Interviewer: What surface does this antibody Fv cover?

Designer: A mostly helical patch on a TPR repeat protein from Chlorobiaceae, where lysines and arginines lie beside hydrophobic side chains.

Interviewer: The target sequence is: MSGSVQFSTAILLLTLLLTAAEPAAGPLTAEEYYLSGKAKYHLKDYTGAIEDYNRAIELAPEVAKFFGSRGAAKRKLGDKRAAIADAQQAARLGDRQAQRILRFFGYDW

The starting Fv is: VH: QVQLVQSGAEVKKPGASVKVSCKAFGYTFTLGQIHWVRQAPGQGLEWVGWIDADSGVTRYAQKFQGRVTMTRDTSISTAYMELSRLRSDDTAVYYCARAKEFYFLDHLDYWGQGTMVTVSS VL: DIQMTQSPSSVSASVGDRVTIACQASQSISSFVNWYQQRPGKAPQLLIYKASNLQSGVPSRFSGSGSGTDFTLTINSLQPEDFATYYCQQDYSEPHTFGGGTKLEIK

Predicted starting complex, target first:
């Protein structure tokens, strides 16, 4: 880690990024899985997003936004029944947007 | 103002493939799905599948799995359906239709004019 | 797969009549039923979505009702342009199956 001003700065930043990217000991948190799932969703990797949301839900099954986001990814894959079920669970957990959407379509939760 | 314009009629022999095009006008092509529905002469409507115009994700009816391929080209707002290993009972009018993505609704609000595909020896 | 059973398969009626077409799903599909009209030699056109919502530009003499398994399309005061084939379709679960159709003929 050293060199000319140009190379030293780039090498240091790359080394720091590689060092910071190394996994820390211990598992990801529910929020970290959720953010990873959102990133995959934006890249149109809906299957990968669902996998990450599943892990977030395993760690924190009371968090409404995890179900809402998993439902959105399932809808993108054409799994409408599973998407509705996730919206219903989000609504039961107090997600008001999910409640409004479901009521519009005539669903209870 | 929304319009779906399909390619012209095709005559094919058994065992061949056909590729039908569906060009979209009057809306943002990436904001929805293109469904394909066929109708054999004198028969009802049969759902084939859909493609998400943005992501390219596809879903096919099980009956067509392995013989149908749906694609799209977003730069020209065009969807395609290719059906391979054609047989005489694939003779039908093939329609494309739009489903505007809106939460849980998948109704087909605009239809192409249809493309007649005739499979005969 | 969810089967959609339409009845009757055909009906003869006169201009001005009220016509009712039924569609039954093989399982509960909430209100996820759409209705299409197909005139001879033409593509289908959407009439009704989500059981009872009238598509823009469709005359108000068309109405839809039902929930669960039993659905109805009603045409009040039949007009000459209404002589066509009508299809129900479920979009609750893939494949998005159609009913067998109901041909409405002039008496």
């Amino acid at each position: 880690m050293s060199g000319s001003v140009q190379f030293s700065t780039a090498i240091l930043l790359l080394t720091l990024l590689l060092t910071a990217a190394e996994p820390a000991a211990g598992p990801l948190t529910a929020e970290e899985y959720y953010l990873s799932g959102k990133a995959k969703y934006h890249l149109k990797d809906y299957t990968g997003a669902i996998e990450d949301y599943n892990r977030a839900i395993e760690l924190a099954p009371e968090v409404a936004k995890f179900f809402g986001s998993r439902g959105a990814a399932k809808r993108k894959l054409g799994d409408k029944r599973a998407a509705i079920a996730d919206a219903q669970q989000a609504a039961r957990l107090g997600d008001r947007q999910a409640q409004r959407i479901l009521r519009f379509f005539g669903y209870d939760w | 103002q929304v319009q779906l314009v399909q390619s012209g009629a095709e005559v094919k022999k058994p065992g061949a493939s056909v590729k039908v095009s569906c060009k979209a006008f009057g809306y943002t092509f990436t904001l929805g799905q293109i469904h394909w529905v066929r109708q054999a002469p004198g028969q009802g409507l049969e759902w084939v599948g859909w493609i998400d115009a943005d992501s390219g994700v596809t879903r096919y009816a099980q009956k067509f799995q392995g013989r149908v391929t749906m694609t799209r080209d977003t730069s020209i707002s065009t969807a395609y359906m290719e059906l391979s290993r054609l047989r005489s009972d694939d003779t039908a009018v093939y329609y494309c239709a739009r489903a505007k993505e809106f939460y849980f609704l998948d109704h087909l609000d605009y239809w192409g004019q249809g493309t007649m595909v005739t499979v005969s020896s | 797969d969810i089967q959609m059973t339409q009845s009757p398969s055909s009906v003869s009626a006169s201009v001005g009549d009220r016509v009712t077409i039924a569609c039954q799903a093989s399982q509960s599909i909430s209100s996820f039923v759409n209705w299409y009209q197909q005139r001879p030699g033409k593509a289908p056109q959407l009439l009704i979505y989500k059981a009872s919502n009238l598509q823009s530009g469709v005359p108000s003499r068309f109405s839809g009702s039902g929930s669960g398994t039993d659905f109805t399309l009603t045409i009040n005061s039949l007009q000459p342009e209404d002589f066509a084939t009508y299809y129900c379709q479920q979009d609750y679960s893939e494949p998005h199956t159609f009913g067998g159709g109901t041909k409405l003929e002039i008496k």

Designer: All structures and binding outcomes here are computed predictions, not measurements. Numbering is sequential along each chain. Binder residues are labelled heavy or light; the rest are the target's. Each round alters the parent, the best design so far.

Interviewer: Heavy Arg59 grazes Leu77 and Gly78. What is the expected effect of heavy p.Arg59Thr?

Designer: It is expected to diminish binding. The variant has no reliable pose, so the cause is unclear.

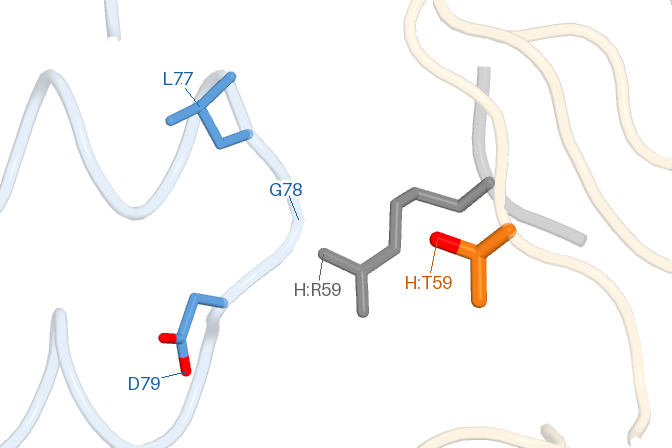
Heavy p.Arg59Thr (old side chain gray, new orange) with target Leu77, Gly78 and Asp79 (blue). Here and below, any dashes link polar atoms that lie close in one sampled model; a bond that most other predictions lack is treated as absent in the text.

Interviewer: Light Phe32, in CDR-L1, rests against Ile84 and Tyr107. Does binding drop with light p.Phe32Trp?

Designer: No, predicted binding climbs sharply, making this the parent. Tryptophan lies against Lys80 and Phe105 and hydrogen-bonds to Tyr107, while light Asp91 gains a salt bridge to Lys80. The larger ring, with its hydrogen-bond donor, probably suits this partly polar site.

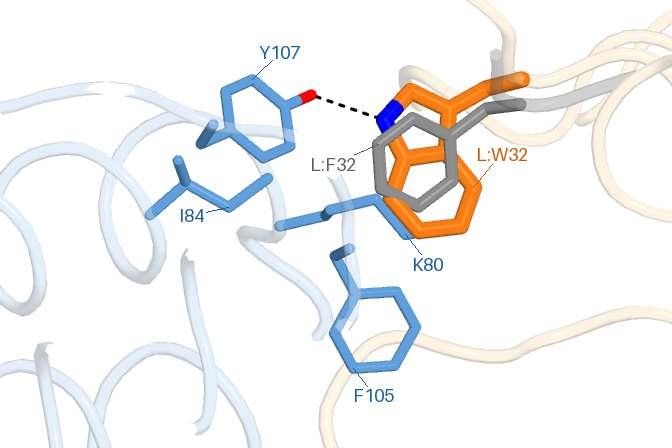
Light p.Phe32Trp with target Lys80, Ile84, Phe105 and Tyr107.

Interviewer: Heavy Asp54, in CDR-H2, holds Lys44 by a salt bridge and a backbone hydrogen bond. What's the effect of heavy p.Asp54Tyr?

Designer: Strongly negative, as modelled. Tyrosine keeps the backbone bond and touches Lys44, but that apparently cannot replace the charge pairing.

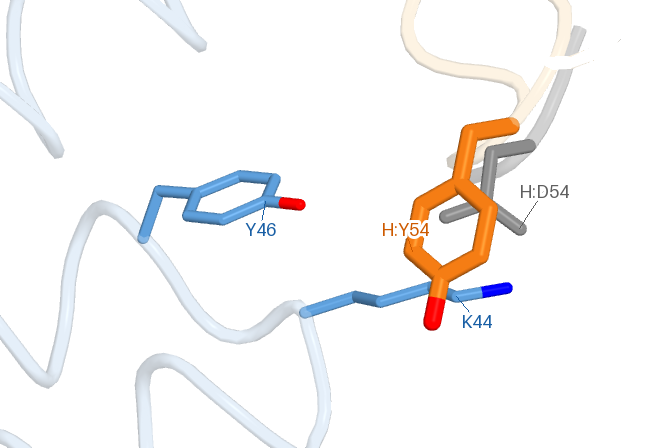
Heavy p.Asp54Tyr with target Lys44 and Tyr46.

Interviewer: Light Trp32 meets Lys80, Phe105 and Tyr107. What should I expect from light p.Trp32Asp?

Designer: Weaker predicted binding. Aspartate forms a salt bridge with Lys80 but gives up the ring's contacts, suggesting that aromatic bulk matters more here than charge.

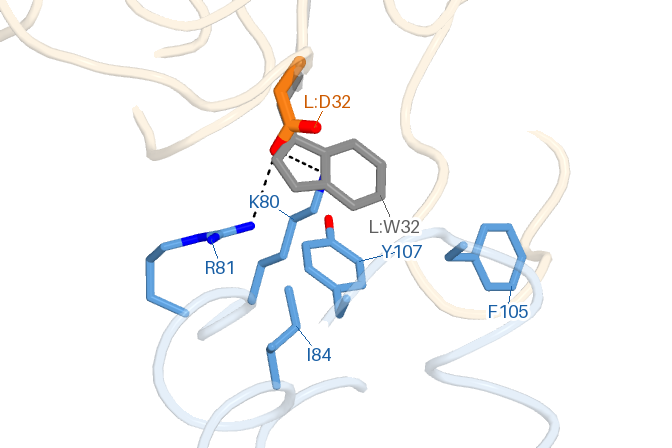
Light p.Trp32Asp with target Lys80, Phe105 and Tyr107.

Interviewer: Judge heavy p.Asp54Trp, which replaces the aspartate paired with Lys44. Does binding drop?

Designer: Yes, it drops steeply in the prediction. No dependable pose emerges, but as with tyrosine, losing the negative charge is a plausible cause.

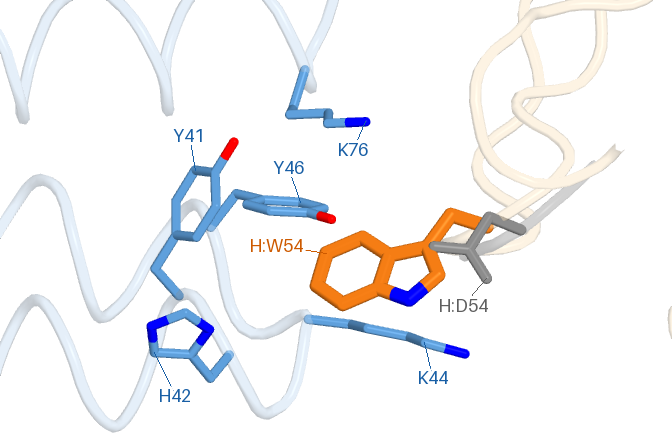
Heavy p.Asp54Trp with target Lys44, Tyr46 and Lys76.

Interviewer: Heavy Gln33, in CDR-H1, has no consistent target contact. Your verdict on heavy p.Gln33Arg?

Designer: Positive, as computed, and it becomes the parent. Arginine hydrogen-bonds to the backbone of Arg75. That bond seems to outweigh both the nearby like charge and the loss of heavy Asp52's salt bridge to Lys76.

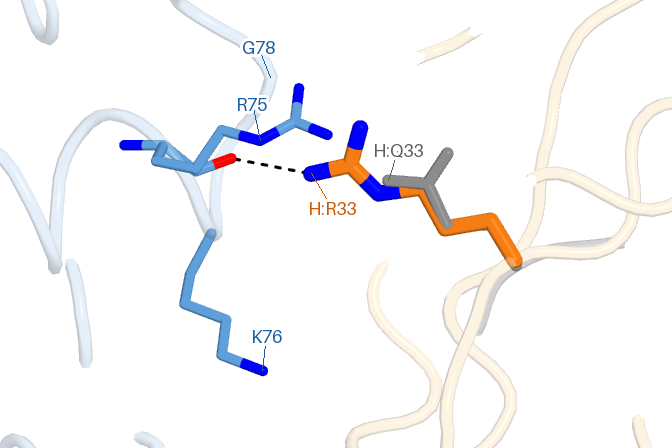
Heavy p.Gln33Arg with target Arg75, Lys76 and Gly78.

Interviewer: Heavy Asp52 now only brushes Lys76. What is expected of heavy p.Asp52Lys?

Designer: It is expected to diminish binding greatly. Lysine puts a positive charge against Lys76, and heavy Asp54 loses its salt bridge to Lys44. Repulsion probably unsettles the loop.

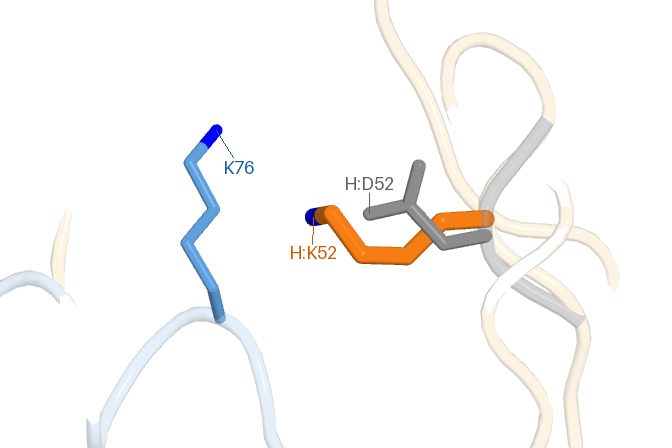
Heavy p.Asp52Lys with target Lys76.

Interviewer: Heavy Phe104, in CDR-H3, nestles among Lys80, Ala83, Ile84, Ile101 and Phe105, with a backbone hydrogen bond to Lys80. Does binding fall with heavy p.Phe104Met?

Designer: Yes, predicted binding falls a long way. Without a trustworthy pose, I can only infer that flexible methionine fills this hydrophobic pocket less well than a flat, rigid ring.

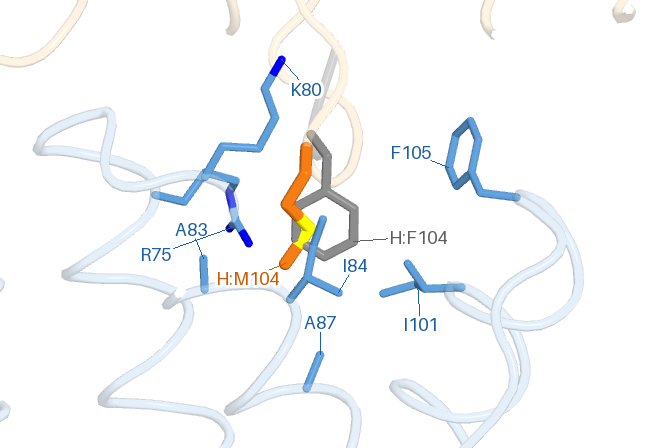
Heavy p.Phe104Met with target Lys80, Ala83, Ile84, Ile101 and Phe105.

Interviewer: Heavy Ser55 sits against Lys44 and Tyr46. In brief, what does heavy p.Ser55Ile do?

Designer: The modelled effect is strongly negative. Isoleucine touches the same residues, but heavy Val57 loses Tyr46, and light Ser30 loses its hydrogen bond to Tyr107. A branched side chain may crowd CDR-H2.

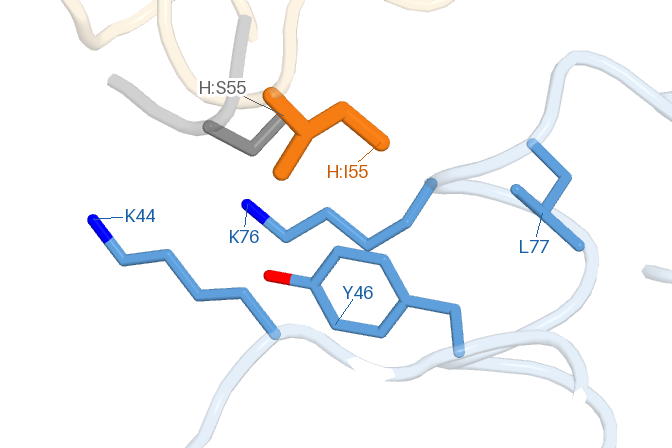
Heavy p.Ser55Ile with target Lys44, Tyr46, Lys76 and Leu77.

Interviewer: And the expectation for heavy p.Ser55Thr, at that same serine beside Lys44 and Tyr46?

Designer: Much weaker predicted binding. Threonine keeps both contacts, yet the same losses follow elsewhere. Since it retains a hydroxyl, the added branch is the likely problem.

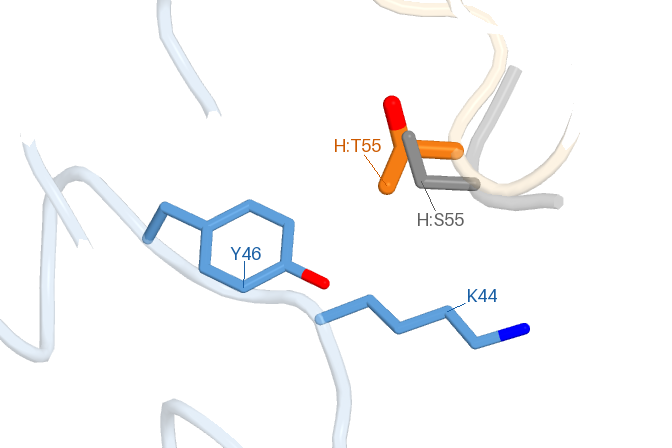
Heavy p.Ser55Thr with target Lys44 and Tyr46.

Interviewer: Light Tyr92, in CDR-L3, leans on Arg81. Does light p.Tyr92Trp lower binding?

Designer: No, computed binding climbs, and this becomes the parent. Tryptophan covers Lys80 as well as Arg81. Its broader face probably suits the long hydrocarbon stems of these basic residues.

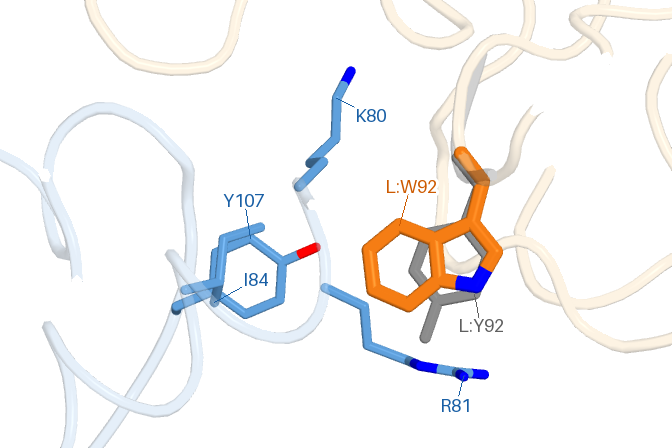
Light p.Tyr92Trp with target Lys80, Arg81, Ile84 and Tyr107.

Interviewer: Heavy Ser55 still touches Lys44 and Tyr46. What's the effect of heavy p.Ser55Asp?

Designer: Negative, by prediction. Aspartate adds a hydrogen bond to Tyr46 and a salt bridge to Lys76, but heavy Asp54 loses its bonds to Lys44. The new interactions apparently displace more valuable ones.

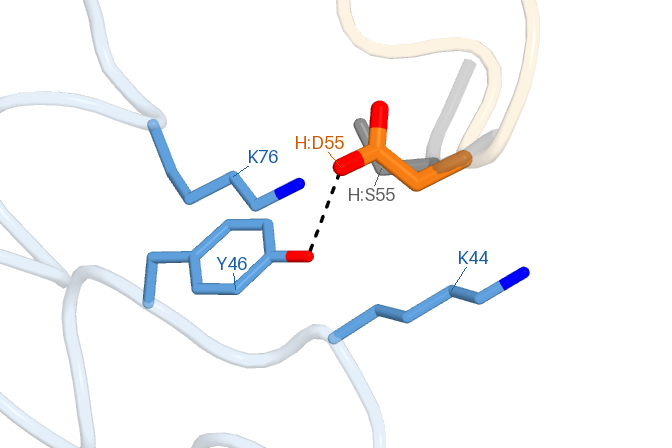
Heavy p.Ser55Asp with target Lys44, Tyr46 and Lys76.

Interviewer: Light Glu94 just skims Gly78. How should light p.Glu94Tyr affect binding?

Designer: It is expected to have essentially no effect, so the parent stays. Tyrosine rests on Gly78 and hydrogen-bonds to its backbone. Salt bridges form elsewhere, but heavy Asp106 loses those to Arg75 and Lys80, so gains and losses may cancel.

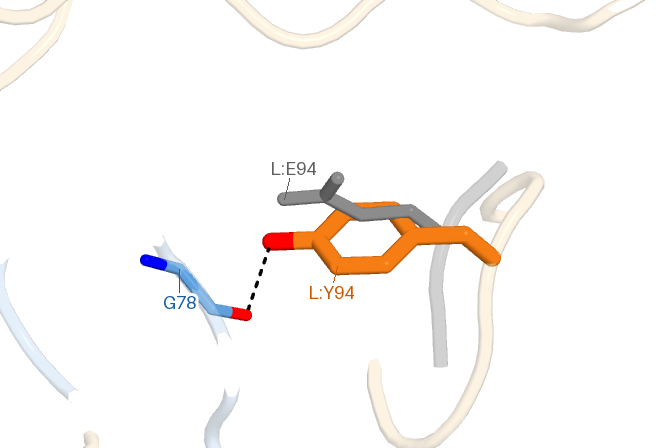
Light p.Glu94Tyr with target Gly78.

Interviewer: Heavy Phe102 lies against the target's Phe104 and Phe105. Does binding drop with heavy p.Phe102Leu?

Designer: Yes, modelled binding drops. Leucine keeps only a faint contact with Phe105, probably lacking the reach and flat face to engage both rings.

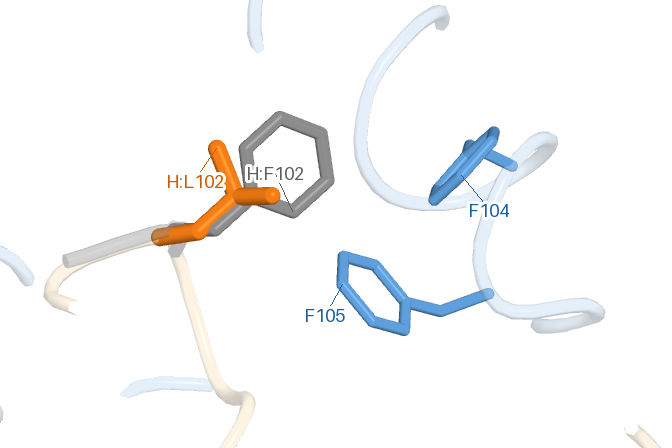
Heavy p.Phe102Leu with target Phe104 and Phe105.

Interviewer: Heavy Arg33 bonds to the backbone of Arg75, near its positive charge. Your short verdict on heavy p.Arg33Glu?

Designer: Strongly negative in the prediction, with no reliable pose to explain it. Glutamate is shorter and cannot donate that hydrogen bond, which may matter more than an opposite charge.

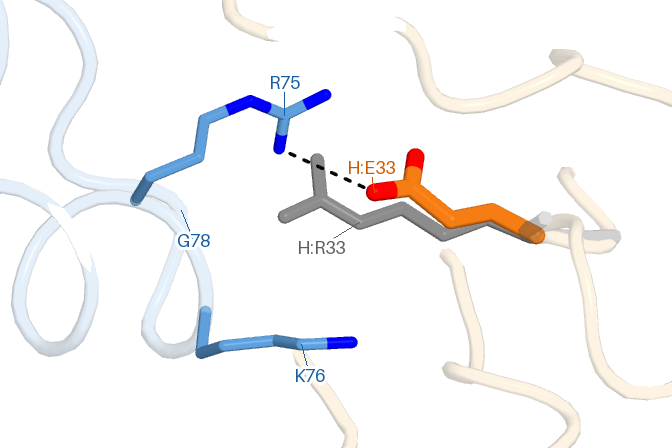
Heavy p.Arg33Glu with target Arg75, Lys76 and Gly78.

Interviewer: Light Ser30 hydrogen-bonds to Tyr107. What is the expected effect of light p.Ser30Tyr?

Designer: It is expected to diminish binding. Tyrosine only grazes Tyr107, while light Trp32 settles against Tyr107 and leaves Ile84. A small hydroxyl side chain seems to fit better.

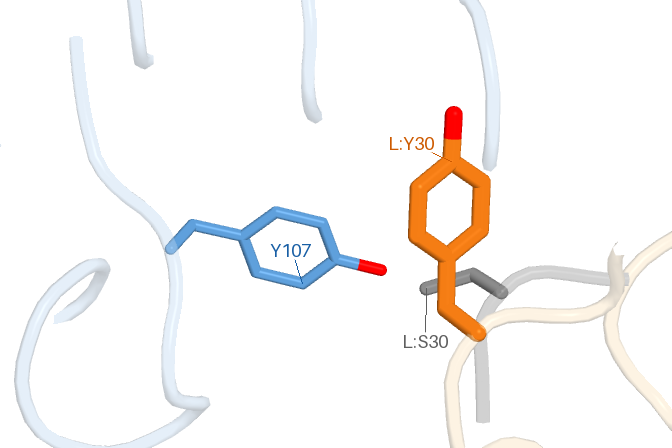
Light p.Ser30Tyr with target Tyr107.

Interviewer: Which design ranks best overall?

Designer: The one carrying light p.Phe32Trp, heavy p.Gln33Arg and light p.Tyr92Trp. Its predicted binding is far better than the start's, with a confidently modelled interface. Its sequence is: VH: QVQLVQSGAEVKKPGASVKVSCKAFGYTFTLGRIHWVRQAPGQGLEWVGWIDADSGVTRYAQKFQGRVTMTRDTSISTAYMELSRLRSDDTAVYYCARAKEFYFLDHLDYWGQGTMVTVSS VL: DIQMTQSPSSVSASVGDRVTIACQASQSISSWVNWYQQRPGKAPQLLIYKASNLQSGVPSRFSGSGSGTDFTLTINSLQPEDFATYYCQQDWSEPHTFGGGTKLEIK

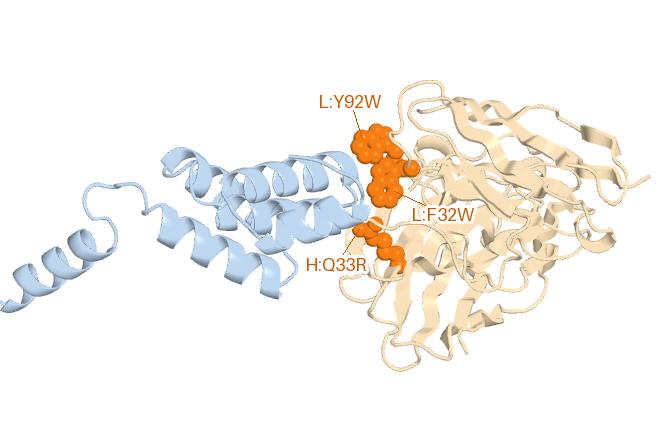
The final complex, target pale blue and binder pale orange, with side chains that differ from the start as orange spheres.

Interviewer: What does this target want from a binder?

Designer: The predictions favor aromatic rings over its hydrophobic patch and neighbouring basic side chains: heavy Phe104 in the pocket, heavy Phe102 against the target's paired phenylalanines, and light Trp32 and light Trp92 around Lys80.

They also favor specific polar partners: heavy Asp54 for Lys44, heavy Arg33 for the Arg75 backbone, and light Ser30 for Tyr107. In the best design, heavy Asp52 pairs with Lys76 again, while heavy Asp106 and light Asp91 pair with Lys80, though no round tests those last two.

They disfavor replacing the rings with non-aromatic side chains, enlarging heavy Ser55 or light Ser30, and putting a positive charge at heavy position 52. Basic as this surface is, added acids fare worse wherever they are tried, apparently because they cost contacts that already fit.